# Side-chain swaps in a nanobody against Ruminococcus HPr

The target was the PTS HPr component phosphorylation site from Ruminococcus: MFSVPVSIKDKKEMIDMFETLAHFPDTVMMLRNGDNTVDAHSLMGFFTIDEKMPIELLLESEPDDNLKQAISKFAFVNA

The starting nanobody, numbered sequentially along the chain, was: EVQLVESGGGLVQAGGSLRLSCVASGITDGLEFMAWYRQPPGNERDWVATILRRHTAYADSVKGRFTVSRDNAKNTLYLQMNSLEPEDTATYYCWDYLEEIWGQGTLVTVSS

In silico complex, binder last:
């Protein structure tokens, strides 16, 4: 299991993140936001995220190159 | 200044239909992430439906009966309500996620 910190500046970036992750519907991804963990593909779960608290993207395994590239604008992987 | 104004509420018989409108003024970023809530008399405000760009989600109690949609040219969010039941009686509010603002509400009364 991999945990990747997410860097989001505002609610607009939150919306862009949801749309980006929606391009990978077969990839199991969770968002952890404090004590709240939700399915990254769930619009209802996304609605419960507080962008003012730390957000982590949880993956079953190390992301492949396509996923790394897609999430690079809001998530730091391999540095 | 961004404002949301709901309209289209009224008195309707059970089994009837209404379409609610939420007109946004002062919009700077479009109606990307919007929601409908309702507050039954004497109760808390309950979530009804959400639209995020092309994605939609509905409360189980309204699935198959209510449809949320958007007309960006008119800066308007719609809620089509079909097969109305007395328990749908409430003041309906629209909410904008980005601006974090509510409309004033529009009352829907469904009589048996």
């Amino acid at each position: 299991m991999f945990s990747v910190p997410v860097s989001i500046k505002d609610k607009k970036e939150m919306i862009d993140m949801f749309e980006t992750l929606a391009h990978f519907p077969d990839t199991v991804m969770m968002l952890r936001n404090g004590d709240n963990t939700v399915d990254a593909h769930s619009l209802m779960g996304f609605f419960t995220i507080d962008e003012k608290m730390p957000i982590e993207l949880l993956l079953e395994s190390e992301p492949d190159d396509n996923l790394k590239q897609a999430i690079s604008k809001f998530a730091f992987v391999n540095a | 200044e961004v404002q949301l104004v709901e309209s289209g509420g009224g008195l309707v018989q059970a089994g009837g239909s209404l379409r609610l409108s939420c007109v946004a003024s002062g919009i700077t970023d479009g109606l990307e992430f919007m929601a409908w809530y309702r507050q039954p008399p004497g109760n808390e405000r309950d979530w009804v439906a959400t639209i995020l760009r092309r994605h939609t989600a509905y409360a189980d109690s309204v699935k198959g009966r209510f449809t949320v949609s958007r007309d960006n040219a008119k800066n308007t969010l719609y809620l089509q309500m079909n097969s109305l039941e007395p328990e749908d009686t409430a003041t309906y509010y629209c909410w904008d996620y980005l601006e974090e603002i509510w409309g004033q509400g529009t009352l829907v009364t469904v009589s048996s």

Every structure and binding verdict here came from computation rather than experiment.

## Trial 1: F33D, A57R and L98I

Honestly, the F33D/A57R/L98I mutant looked like a step backward in predicted binding. Binder F33 in CDR1 had packed against target I15, L43, F46 and F47, A57 in CDR2 against target L43, and L98 in CDR3 against target K11 and I15. The mutant had no reliable pose, but putting charges beside hydrophobic residues was a plausible cost. The starting design remained the template, the best design so far on which each trial was built.

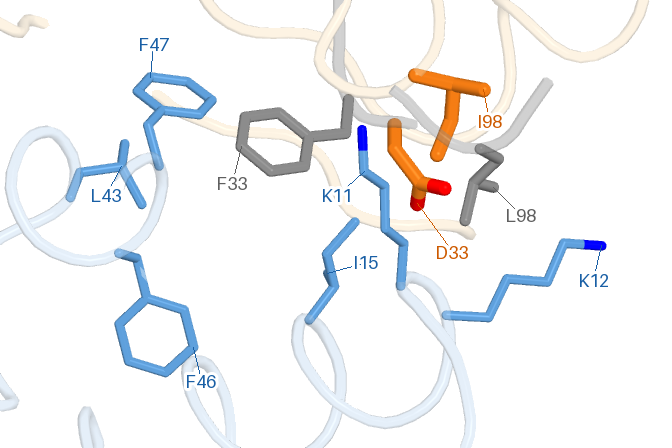
F33D and L98I near target K11, I15, L43, F46 and F47, with old side chains gray, new ones orange and target residues blue. Dashes in these pictures mark polar contacts in a single prediction; only those that persist from model to model count as bonds in the text.

## Trial 2: F33M and T50A

F33M with T50A was expected to improve binding. Binder M33 kept target I15, F46 and F47 but let go of L43, while A50 in CDR2 held target L43 and added F47. Elsewhere, binder D29 gained a salt bridge to target K12, and R53 stopped packing on target E19. A flexible methionine and a small alanine may have fitted the hydrophobic patch more comfortably. Both swaps entered the template.

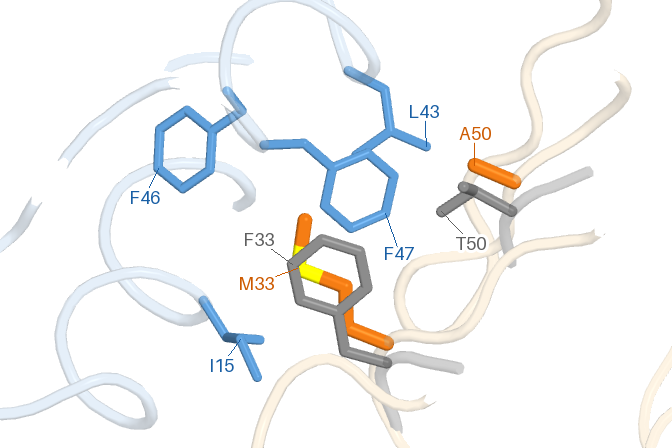
F33M and T50A beside target I15, L43, F46 and F47.

## Trial 3: H55Y and Y97A

After H55Y and Y97A, predicted binding improved. In CDR2, binder H55 had packed on target F18, and the longer tyrosine also covered E19 and A22. In CDR3, trimming Y97 to alanine gave up target K11 and I15 but kept F47. The gain could have come from wider coverage at 55, less crowding at 97, or both. The pair was carried forward.

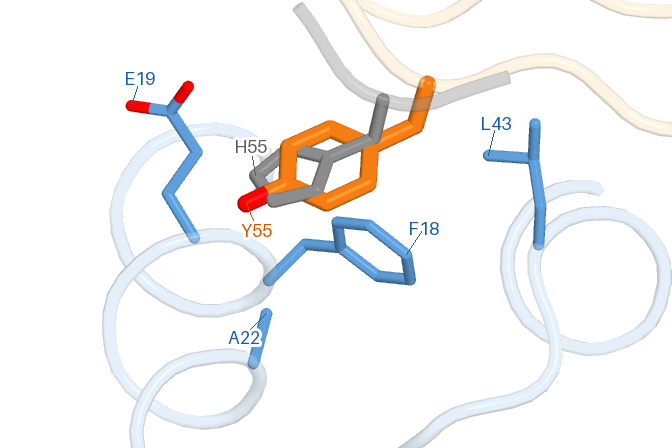
H55Y beside target F18, E19, A22 and L43.

## Trial 4: I51D and T56A

I51D and T56A likely made the nanobody a much looser binder than the template, by prediction. Both CDR2 residues had only grazed the target, I51 at L43 and F47, and T56 at L43. Such faint contacts did not explain the result, and the mutant could not be placed with confidence. Isoleucine may have supported the binder's own fold in a way aspartate could not. Neither swap was kept.

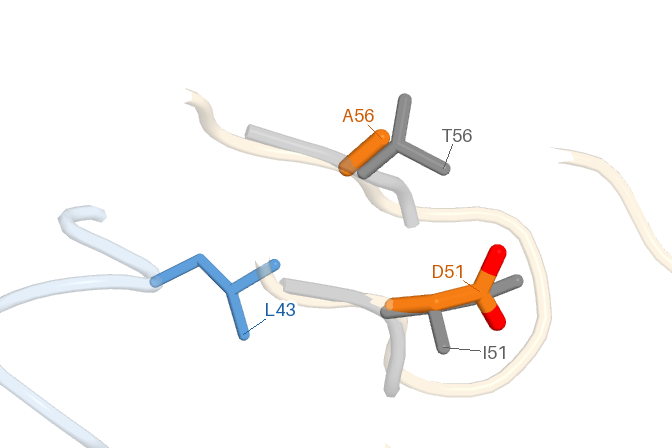
I51D and T56A near target L43.

## Trial 5: A35I, L52I and E100F

Honestly, the A35I/L52I/E100F mutant looked like a long step backward in the model. Binder I35 in CDR1 touched target F47, as alanine had. I52 in CDR2 kept leucine's contacts with target I15, F18 and L43 and added F47, while binder A50 lost L43. In CDR3, F100 still packed on target K11 but gave up glutamate's salt bridge to it. Losing that bridge may have outweighed escaping the like charge of target E51. The template stood.

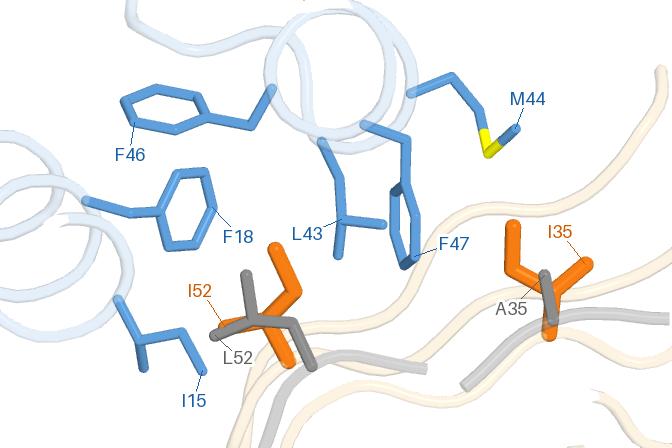
L52I and A35I among target I15, F18, L43, M44, F46 and F47.

## Trial 6: I51K and A97Y

I51K with A97Y was expected to weaken binding. Binder K51 brushed only target L43, where isoleucine had also brushed F47. The restored Y97 traded target F47 for K11, I15 and F46, and binder E100 no longer sat close to target E51. These contacts offered no clear reason for the decline, though a charge at 51 or bulk at 97 could have been responsible. Both swaps were dropped.

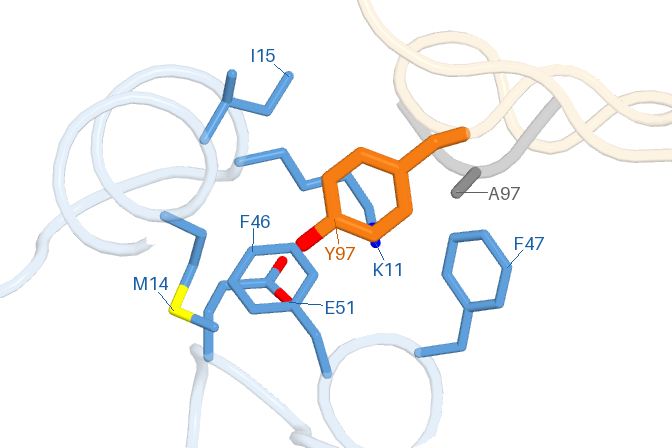
A97Y beside target K11, M14, I15, F46, F47 and E51.

## Trial 7: D29Q, R53Y and Y55G

Modelled binding deteriorated sharply after D29Q, R53Y and Y55G, and no dependable pose emerged. Binder D29 in CDR1 had by then only skimmed target K12. R53 in CDR2, however, had packed on target I15 and E19 and formed salt bridges with D16 and E19, which tyrosine could not reproduce. Glycine at 55 also removed the ring lying over target F18, E19 and A22. Either CDR2 loss could have mattered, and the template was unchanged.

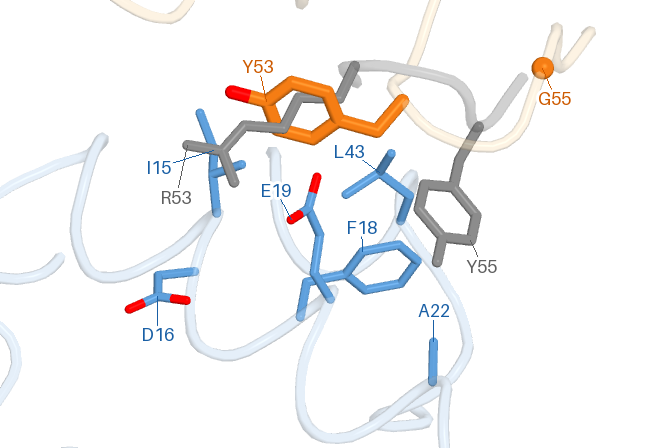
R53Y and Y55G near target I15, D16, F18, E19, A22 and L43.

## Trial 8: L52R and Y55T

By prediction, L52R and Y55T likely gave a looser binder than the template. The pose shifted. Binder R52 kept target F18 and L43 and formed a salt bridge with E19, but lost I15. T55 touched target L43 instead of F18, E19 and A22. Binder M33 left target I15 for F18 and L43, R53 lost target I15 and D16, and E32 came near the like-charged target E19. The new bridge apparently could not pay for this rearrangement, and the swaps were discarded.

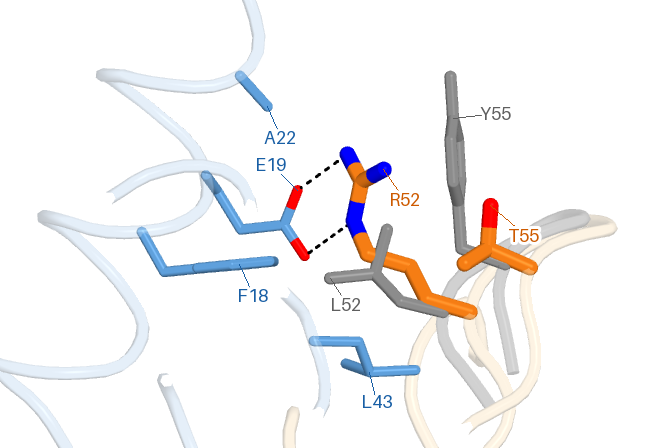
L52R and Y55T near target F18, E19, A22 and L43, with the old binder laid onto the new pose.

## Trial 9: A50T and A97W

Honestly, the A50T/A97W mutant looked like a step backward in computed binding. Binder T50 touched target L43 and F47, just as alanine had. W97 spread from target F47 onto K11, M14, I15 and F46 and made a backbone hydrogen bond with K11. The contacts did not account for the setback, a reminder that touching more of a target need not mean fitting it better. The template kept both alanines.

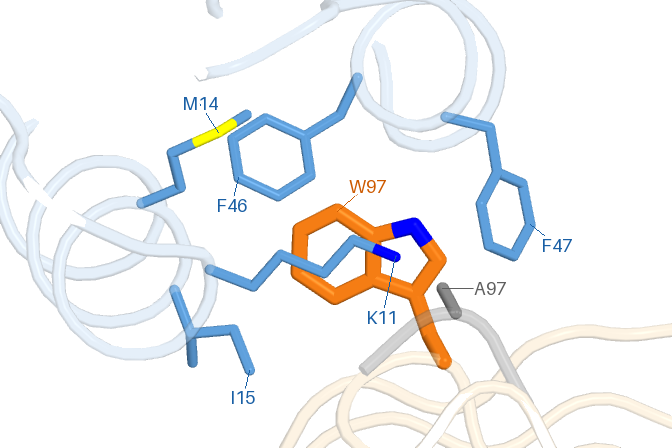
A97W against target K11, M14, I15, F46 and F47.

## Trial 10: I51T, L52F and A57F

I51T, L52F and A57F together were expected to weaken binding greatly. Binder I51 had lightly touched target L43 and F47, L52 had nestled against target I15, F18 and L43, and A57 had rested on L43. No trustworthy pose was found for the mutant. Two new rings may have overcrowded the space around target L43, although the swap at 51 could also have contributed. None was retained.

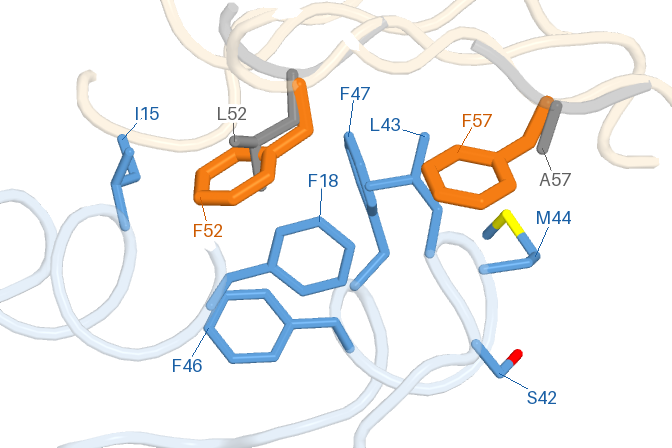
L52F and A57F near target I15, F18, L43, F46 and F47, with the variant laid onto the earlier design's pose.

## Trial 11: G30D, R54K and A97E

Predicted binding improved greatly after G30D, R54K and A97E. Binder position 30 in CDR1 made no lasting target contact before or after. In CDR2, K54 only grazed target E19, giving up arginine's salt bridge. E97 kept target F47 and gained a salt bridge with K11, joining binder E100 at that lysine. This charge pairing was the most visible explanation, though it was not tested alone. All three swaps entered the template.

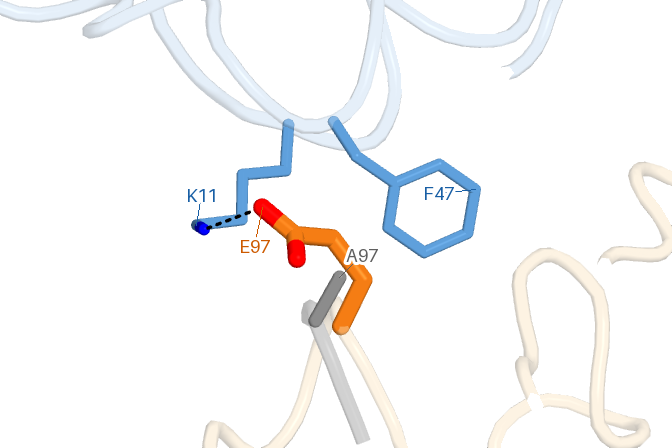
A97E beside target K11 and F47.

## Trial 12: D29M, M33V and R53L

D29M, M33V and R53L likely produced a far looser binder than the template in the model, with no convincing pose. Binder D29 had been marginal at target K12, but M33 had reached target M14, I15, F46 and F47, a long span for valine. Leucine at 53 might have preserved packing on target I15, but not the salt bridges with D16 and E19. The template stayed as it was.

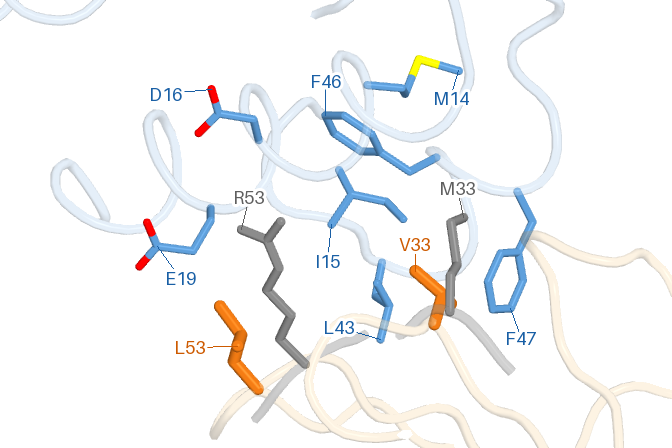
M33V and R53L near target M14, I15, D16, E19, L43, F46 and F47.

## Trial 13: M33F, A50T and E97Y

Honestly, the M33F/A50T/E97Y mutant, which restored three starting residues, looked like a major predicted setback. Binder F33 held target I15 and F47 but lost M14 and F46. Y97 packed on target K11 and I15 without the salt bridge, and binder positions 35, 50 and 97 all lost target F47. Poorer enclosure of that ring and the missing charge pair were both plausible causes. The reversions were not kept.

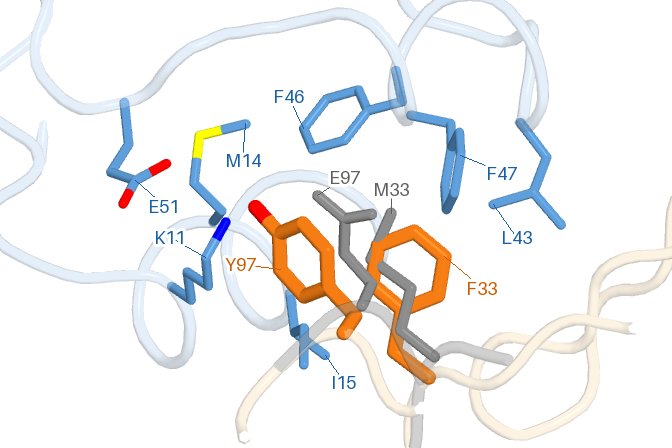
M33F and E97Y among target K11, M14, I15, L43, F46, F47 and E51.

## Trial 14: I51F, K54R and E97W

I51F, K54R and E97W were expected to weaken binding substantially. Binder F51 grazed target F47 as well as L43, and R54 regained its salt bridge with target E19. W97 replaced the salt bridge to target K11 with a backbone hydrogen bond and packed on K11, M14, I15 and F47. Meanwhile, binder M33 lost target M14 and A50 lost target L43, suggesting that the added bulk displaced its neighbors. The template was retained.

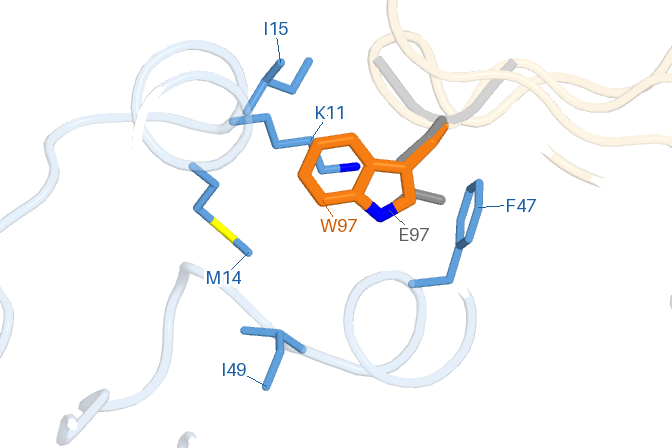
E97W beside target K11, M14, I15, F47 and I49.

## Trial 15: A57P and E100G

Computed binding deteriorated markedly after A57P and E100G, and the pose became uncertain. Binder A57 had packed on target L43, and proline may have distorted the backbone there. Glycine at 100 removed the side chain that had packed and paired with target K11, albeit near the like-charged target E51. Neither swap went forward.

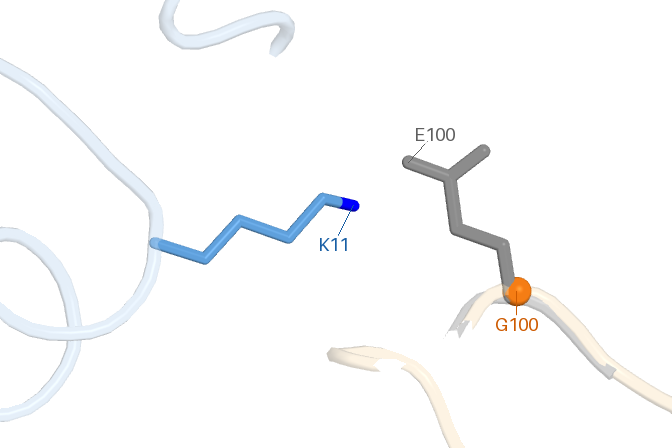
E100G near target K11, with the variant laid onto the earlier design's pose.

## Trial 16: M33L and M34Y

M33L and M34Y likely made a much looser binder than the template, according to the prediction. Binder L33 kept target I15, F46 and F47 but lost M14, while L52 gained target F46. Y34 in CDR1 only skimmed target F47, as methionine had. These modest changes hardly explained so large a drop, and tyrosine may instead have strained the nanobody's core. Both methionines stayed.

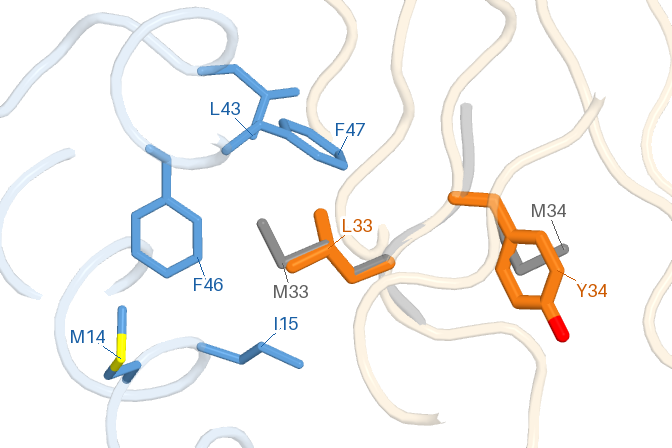
M33L and M34Y near target M14, I15, L43, F46 and F47.

## Trial 17: A35F and I51M

Honestly, the A35F/I51M mutant looked like a big step backward in predicted binding. Binder F35 still packed on target F47, while M51 lost isoleucine's faint touch on target L43. Binder E97 gained packing on target K11, but M33 lost target M14, A50 lost L43 and W95 lost F47. The larger residue at 35 may have wedged the surfaces apart. The template was left unchanged.

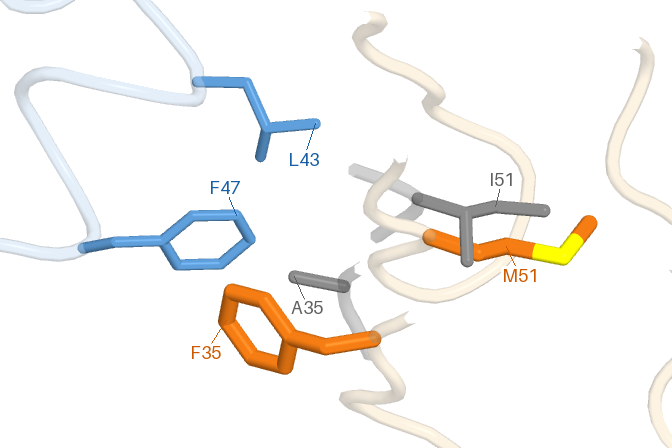
A35F and I51M near target L43 and F47.

## The resulting design

The best design was the template from trial 11, which carried G30D, F33M, T50A, R54K, H55Y and Y97E. Its modelled interface was confident, and it was predicted to bind far better than the start.

Its sequence was: EVQLVESGGGLVQAGGSLRLSCVASGITDDLEMMAWYRQPPGNERDWVAAILRKYTAYADSVKGRFTVSRDNAKNTLYLQMNSLEPEDTATYYCWDELEEIWGQGTLVTVSS

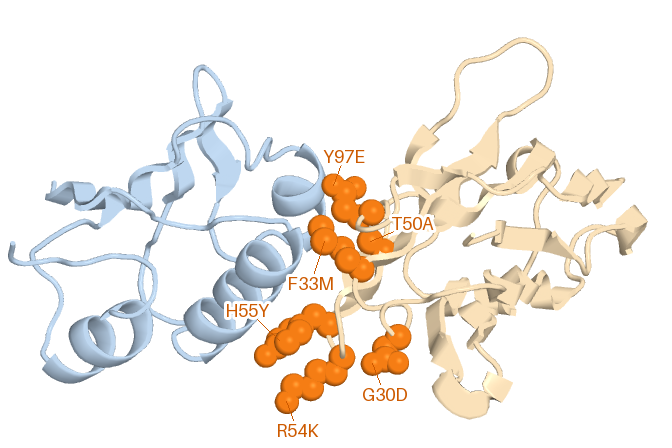
The whole final complex, with the target pale blue, the binder pale orange and side chains that differ from the start as orange spheres.

## What this target wants from a binder

Because swaps always came in groups, each positional preference is an inference. The predictions favored a close, uncrowded fit on the hydrophobic face of the target's helices. Flexible binder M33 spanned target M14, I15, F46 and F47, L52 met I15, F18 and L43, and small alanines at 35, 50 and 57 sat against F47 or L43. Larger binder residues completed the cover: framework W47 on target M44, Y55 on F18, E19 and A22, W95 on F47, and L98 on K11, K12 and I15.

Around that face, the predictions favored complementary charges, with binder R53 facing target D16 and E19, and binder E97 and E100 facing target K11. They disfavored combinations that removed those charges, enlarged the alanines, introduced a ring at 97, charged the hydrophobic center, or replaced binder I51 despite its faint target contact.